Side-chain recognition between a minibinder and a D-alanyl-D-alanine dipeptidase

The target was a D-alanyl-D-alanine dipeptidase from Bacteroidota, represented by a sequence that may be one domain of the protein: MKYLLQLFTLLSVSSLLAQQNDFVLLRSLSNDFVFDMKYATPDNFLKQAVYDCGECYLRKSTAKALVKANEEFKSLGYRIKLFDCYRPLSVQKKMWKILPGTHYVANPAKGSKHNRGAAVDLTLVDAQGKELDMGTPFDFFGKKAHHTCMTLPKKVLENRKLLKDVLNKYNFKSIFSEWWHYEYRPEMQSKIEDFQWQCK

Its binding site consisted largely of loops, where basic side chains lay among histidines and a few hydrophobic residues. The binder was a helical miniprotein of 85 residues, which started as: REKLARAMIEIVEDFIEEREFFGESEDDGDPIPPSLRDLFEGDLDAALRAFFEAPDEEYERLYEALSKVRIRDLRALLARVRAAL

Co-folded model of the target and the binder:
Amino acid sequence: MKYLLQLFTLLSVSSLLAQQNDFVLLRSLSNDFVFDMKYATPDNFLKQAVYDCGECYLRKSTAKALVKANEEFKSLGYRIKLFDCYRPLSVQKKMWKILPGTHYVANPAKGSKHNRGAAVDLTLVDAQGKELDMGTPFDFFGKKAHHTCMTLPKKVLENRKLLKDVLNKYNFKSIFSEWWHYEYRPEMQSKIEDFQWQCK
Amino acid sequence: REKLARAMIEIVEDFIEEREFFGESEDDGDPIPPSLRDLFEGDLDAALRAFFEAPDEEYERLYEALSKVRIRDLRALLARVRAAL
Repeated sequence: MKYLLQLFTLLSVSSLLAQQNDFVLLRSLSNDFVFDMKYATPDNFLKQAVYDCGECYLRKSTAKALVKANEEFKSLGYRIKLFDCYRPLSVQKKMWKILPGTHYVANPAKGSKHNRGAAVDLTLVDAQGKELDMGTPFDFFGKKAHHTCMTLPKKVLENRKLLKDVLNKYNFKSIFSEWWHYEYRPEMQSKIEDFQWQCK
Repeated sequence: REKLARAMIEIVEDFIEEREFFGESEDDGDPIPPSLRDLFEGDLDAALRAFFEAPDEEYERLYEALSKVRIRDLRALLARVRAAL
């Protein structure tokens, strides 16, 4: 009985440590990112915060690739600004309850690449910290947010191409409907996670 | 346009994958609406341009309508667009 209880406790701790060991806080790897974690504030399409605080956790390989991409953006005079990163499955379920049955929130039964620690929502800022014009704000749902929209100003198309070309070089895949969303190819099939990060 | 054809392929593949994940089969979905007919049987290059260059409100309606088309017909569209590459 006593040894069986200790074995169960050890197995539980080992499993938890393996999950945390595969994730890292992005700002612990580099100070060169800007953060505007929209879902920790009401400034999002849901009009409410769904995190207690904004932190960017990612799978370690995803985070390291993003650091390398940001080093290239920095050499071009820009920096990455993050809007969202790893999203716990419970938060995905919370978002689904707020706006169910739409294309805007992934059904938590399938989950999102954000729930796998493999996706980021992001933009670029210039040397003065001003966001590049991407044609729409973050979380604008419609034609103008789609990569296939060709009726945007030339500068907007160039800015989106810059973001896409550098991120593709570092193995991030775009999706059509959201100019800001990128998925790290090696981790796209990783396990859906639900660990909660600590807020201060 | 090869760029538009590749975009259509990825869009339709995503619609099928999502719907099949939630249990839909080949016969589930709407018949092809007249507004999308040319994608399936008209001049494909012109139909792709018309779809992607539609004004915002029309694009949203076309995009939503396409997402609901019978899965069998969406697979036929994929085959058609792939053959044109």

All structures and outcomes here were computed rather than measured, with each effect judged by the score a structure prediction model gave the interface.

The first variant combined F22A and E60F and ranked lower than the start. In the binder's first helix, Phe22 had rested against target Asn107 and Lys110. In its fourth, Glu60 had touched target Gly142 and hydrogen-bonded to the backbone of Lys143. The variant could not be placed reliably, and this pairing alone did not show which substitution mattered.

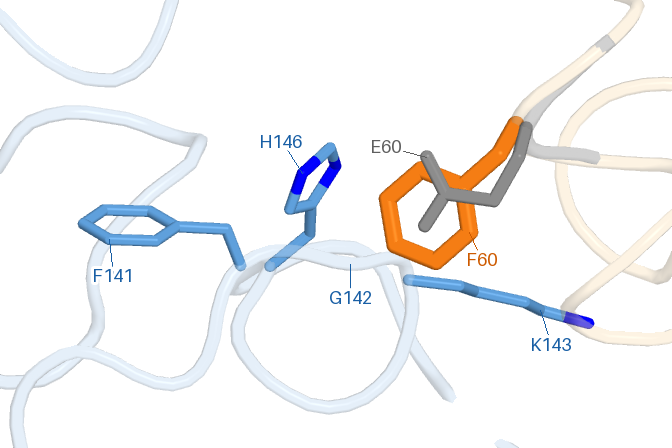
E60F is overlaid on the earlier pose near target Gly142 and Lys143, with the old side chain gray, the new one orange and target residues blue. Throughout, dashed lines are the polar contacts of just the one model drawn; the description keeps to bonds found in a majority of the models.

With E60F alone, predicted binding was unchanged. Binder Phe60 found no steady partner, while Ile11 gained contact with target Thr148, and binder Asp14 and Phe15 with target Phe176. The glutamate's hydrogen bond thus appeared dispensable, pointing to F22A as the likely cause of the preceding decline. The starting design was retained.

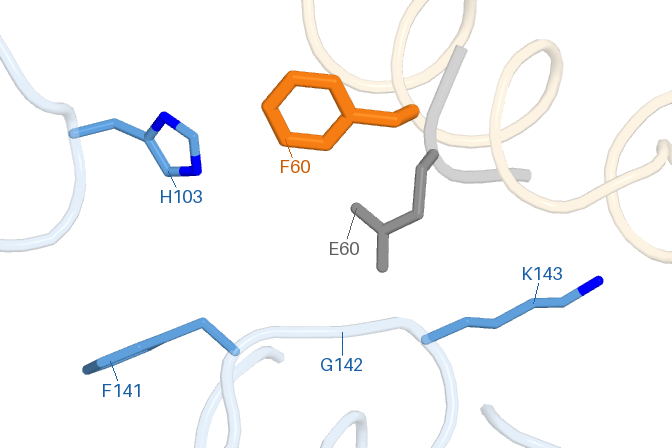
E60F is shown with target His103, Phe141, Gly142 and Lys143.

F21Q, in the first helix, was expected to reduce affinity. Binder Phe21 had lain against target Ala109 and Lys110, and the glutamine variant had no dependable pose. A lysine offers a hydrocarbon stem as well as a charge, and a phenyl ring probably covered that surface better than a polar amide could.

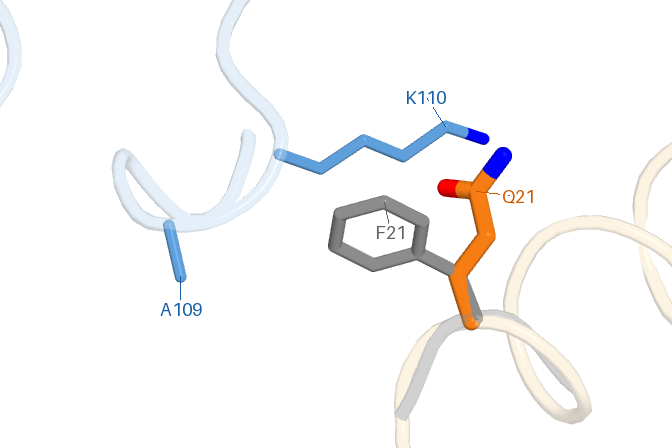
F21Q is overlaid on the earlier pose beside target Ala109 and Lys110.

The pair F21Y and Y59W was inferior by the score. One substitution added a hydroxyl to the ring beside target Ala109 and Lys110. The other enlarged Tyr59 in the binder's fourth helix, which had contacted target Lys143 and His146 and hydrogen-bonded to the histidine. Conserving aromatic character was apparently insufficient, but the complex was uncertain and neither change was isolated.

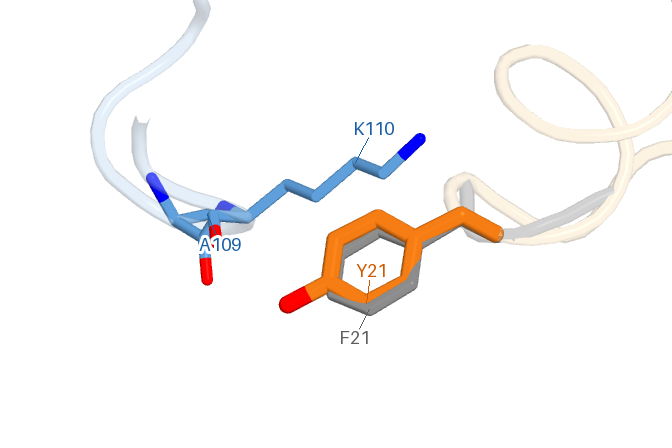
F21Y is superimposed on the earlier pose with target Ala109 and Lys110.

Together, F52A and E60D were predicted to be harmless, and neither was kept. In the binder's third helix, Phe52 had leaned on target Thr148, whereas Ala52 made a backbone hydrogen bond to target Lys143. The shortened Asp60 only grazed target Gly142 and Lys143, and binder Glu17 gained a salt bridge to target Lys173. These gains may have offset the losses.

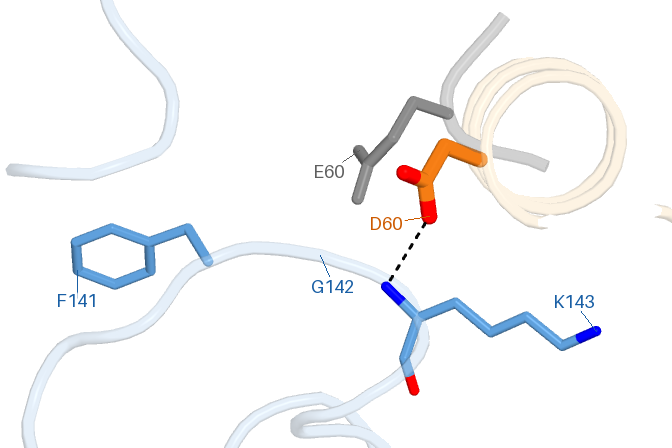
E60D is shown near target Phe141, Gly142 and Lys143.

Predicted binding was reduced by A7V with D56S. Ala7, in the binder's first helix, had sat against target Phe176, and Asp56, in its fourth, had formed a salt bridge with target Lys144. Branched valine could have crowded the ring, and serine removed the charge, but no reliable pose emerged to distinguish these explanations.

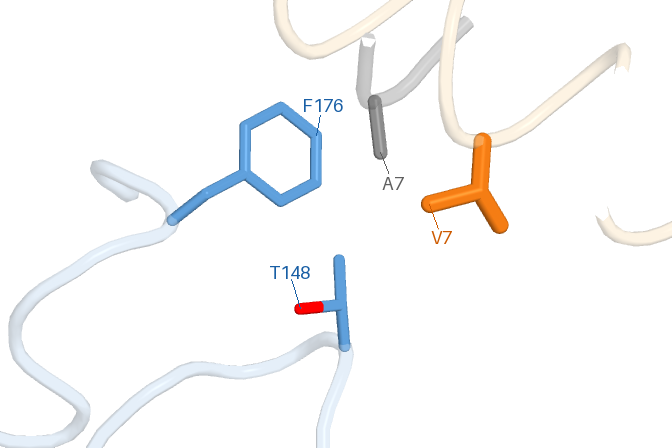
A7V is shown beside target Thr148 and Phe176.

A5K ranked level with the start and was not adopted. Neither alanine nor lysine at this first-helix position made a lasting contact with the target, which presumably explained the tolerance for added length and charge.

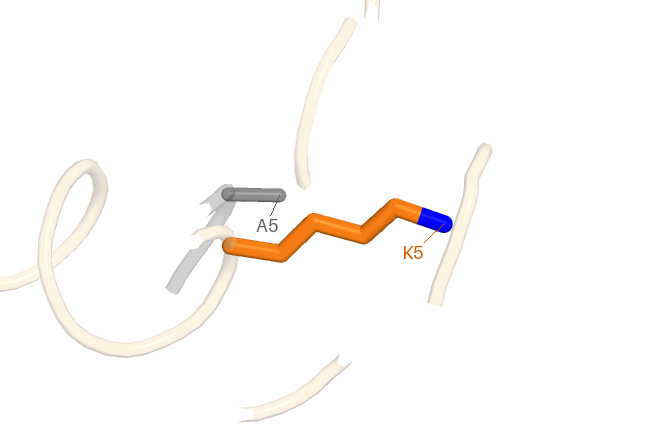
A5K is shown with no target residue close enough to draw.

D56Q was predicted to be harmful. Neutral glutamine could not reproduce the salt bridge from binder Asp56 to target Lys144, and the binder's placement became uncertain. Along with the serine variant, this suggested that negative charge mattered beside the target's adjacent Lys143 and Lys144.

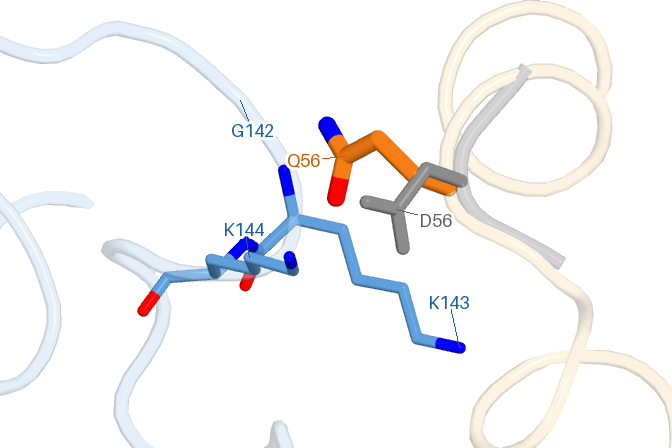
D56Q is overlaid on the earlier pose near target Gly142, Lys143 and Lys144.

The combination of K3E and D56E ranked far higher and became the best design so far. In the binder's first helix, Glu3 lay against target Met150, as the lysine had. Binder Glu56 exchanged the aspartate's salt bridge for packing against target Lys143 and a hydrogen bond to its backbone. Binder Glu10 and Ile11 also gained contact with target Thr148, and binder Asp14 with target Phe176. A longer acid at position 56 and a more negative binder may both have suited this basic site, but their contributions could not be separated.

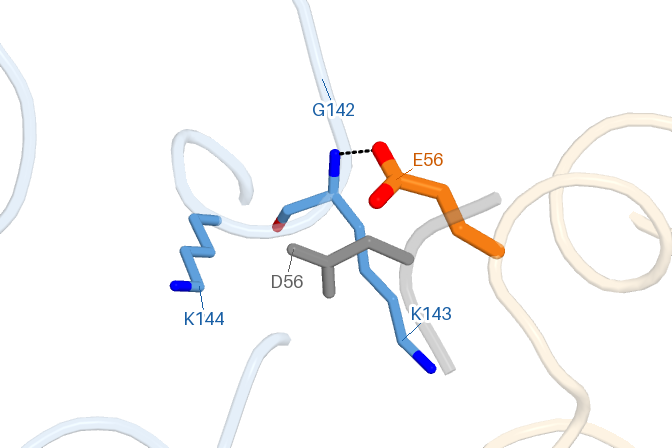
D56E is shown with target Gly142, Lys143 and Lys144.

On this new background, F52D was expected to reduce affinity greatly. Both residues made a backbone hydrogen bond to target Lys143, but the variant lost the contact between binder Glu3 and target Met150. Since alanine had been tolerated in an earlier pair, the cost plausibly came from introducing a charge here more than from removing the ring.

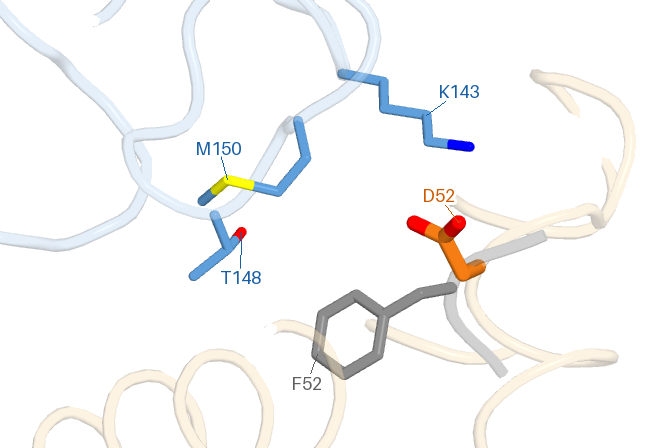
F52D is shown with target Lys143, Thr148 and Met150.

F21E was markedly inferior by the score. In the best design so far, binder Phe21 had shifted partners to nestle among target Lys113, Arg116, Met188 and Gln189. Glutamate yielded no trustworthy pose despite the positive charges nearby. As with glutamine, the likely explanation was a need for broad nonpolar packing.

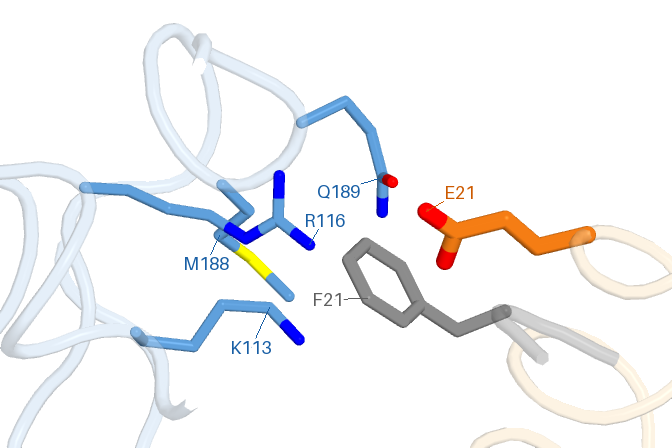
F21E is shown among target Lys113, Arg116, Met188 and Gln189.

E64D, in the fourth helix, ranked lower. Binder Glu64 had only brushed target His103, and the shorter aspartate had no consistent partner. So marginal a contact did not readily explain the result.

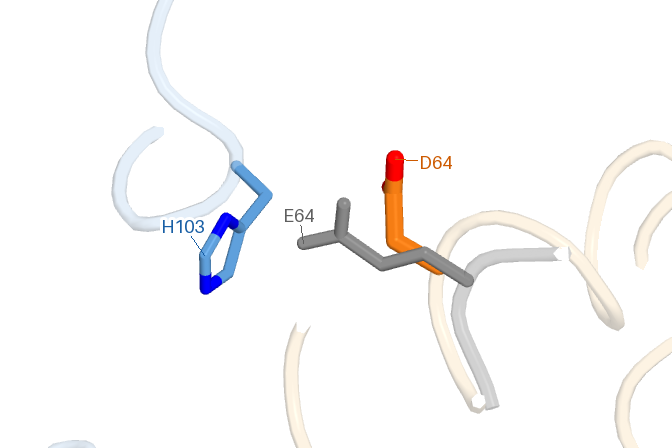
E64D is shown near target His103.

F22Y was expected to enhance affinity and was carried forward with K3E and D56E. Binder Tyr22 preserved the ring's contact with target Lys110 and added a hydrogen bond to the backbone of target Gly111. Loops often leave backbone groups available, and the hydroxyl seemed to reach one without sacrificing packing.

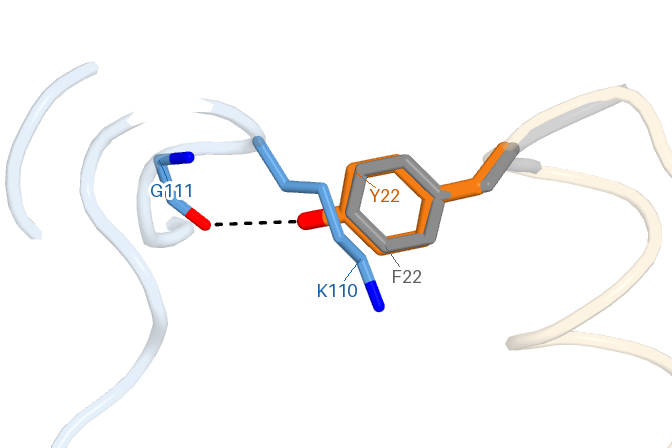
F22Y is shown beside target Lys110 and Gly111.

With Y22Q, predicted binding was reduced, so tyrosine stayed. Glutamine still touched target Lys110 but made no bond to Gly111, and binder Glu56 lost its hydrogen bond to the backbone of target Lys143. A flexible amide was apparently a poor substitute for a hydroxyl held on a rigid ring.

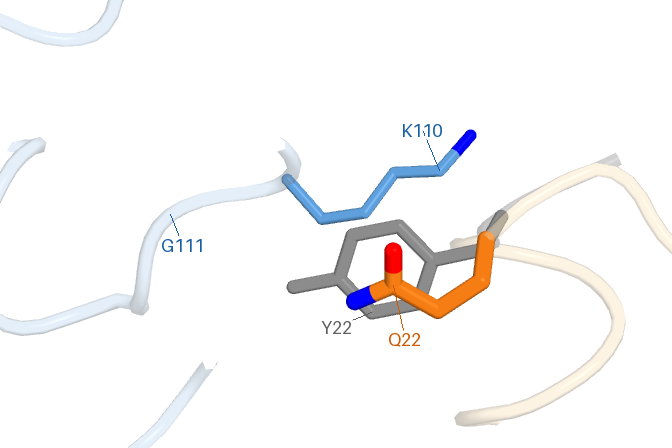
Y22Q is shown beside target Lys110 and Gly111.

E24D was predicted to be harmless and was set aside. This binder loop residue had no persistent contact with the target in either form, consistent with its indifference to the length of the acid.

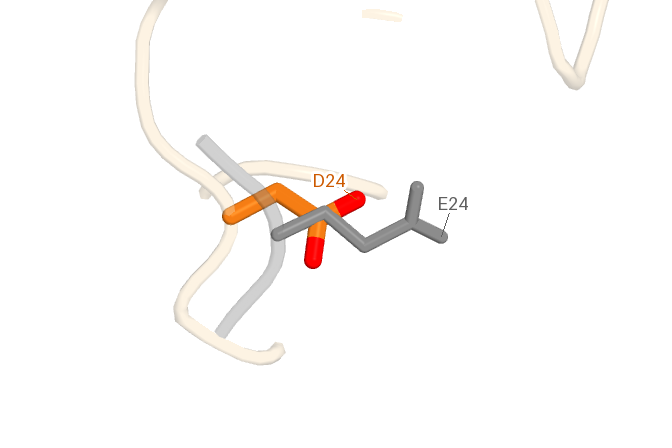
E24D is shown with no target residue near enough to include.

Y63L was superior by the score and was kept. In the binder's fourth helix, Tyr63 had contacted target His146 and Phe176, whereas leucine touched only Phe176. The backbone hydrogen bond from binder Ala54 to target Lys143 also disappeared. A smaller nonpolar side chain may have fitted more comfortably, although the contacts alone did not account for the gain.

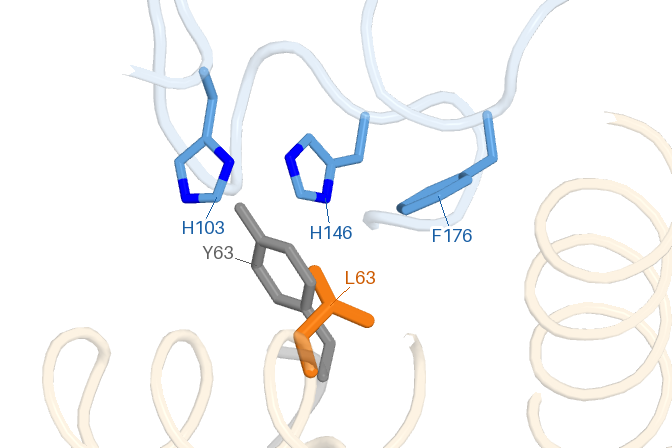
Y63L is shown with target His103, His146 and Phe176.

The best design overall carried K3E, F22Y, D56E and Y63L, and ranked far higher than the start: REELARAMIEIVEDFIEEREFYGESEDDGDPIPPSLRDLFEGDLDAALRAFFEAPEEEYERLLEALSKVRIRDLRALLARVRAAL

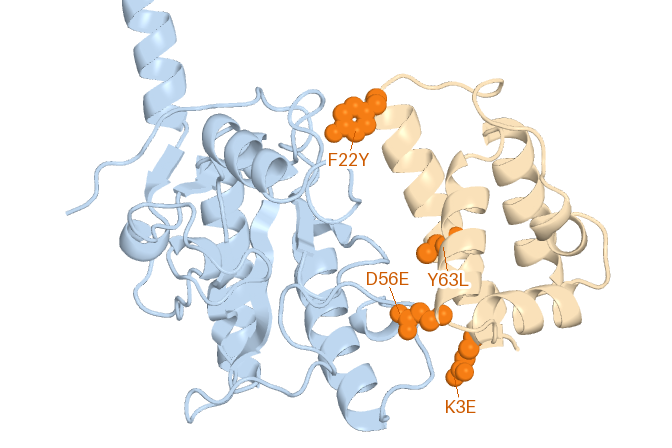
The final complex is shown with the target pale blue, the binder pale orange and the side chains that differ from the start as orange spheres.

The predictions favored a binder that combined nonpolar packing with well-placed acids. Binder Ile11, Phe15 and Leu63 gathered on target Phe176, while binder Glu3, Leu4 and Ala7 covered the target's Thr148 and Met150 patch. Along the first helix, Glu10, Asp14, Glu17 and Glu18 paired with target Lys164, Lys173, Arg185 and Lys113, respectively, though none of these four acids was varied. The clearest preferences in the binder were phenylalanine at 21, tyrosine at 22 and leucine over tyrosine at 63. An acid was favored at 56, which shared target Lys143 with binder Tyr59, and glutamate there ranked best in company with Glu3.

The predictions argued against glutamine or glutamate at binder position 21, loss of the ring at 22, aspartate at 52, a neutral residue at 56 and shortening of Glu64. Positions 5, 24 and 60 tolerated the changes tried. Even against so basic a surface, negative charge was favored only at particular positions, and not in place of the rings at 21 and 52.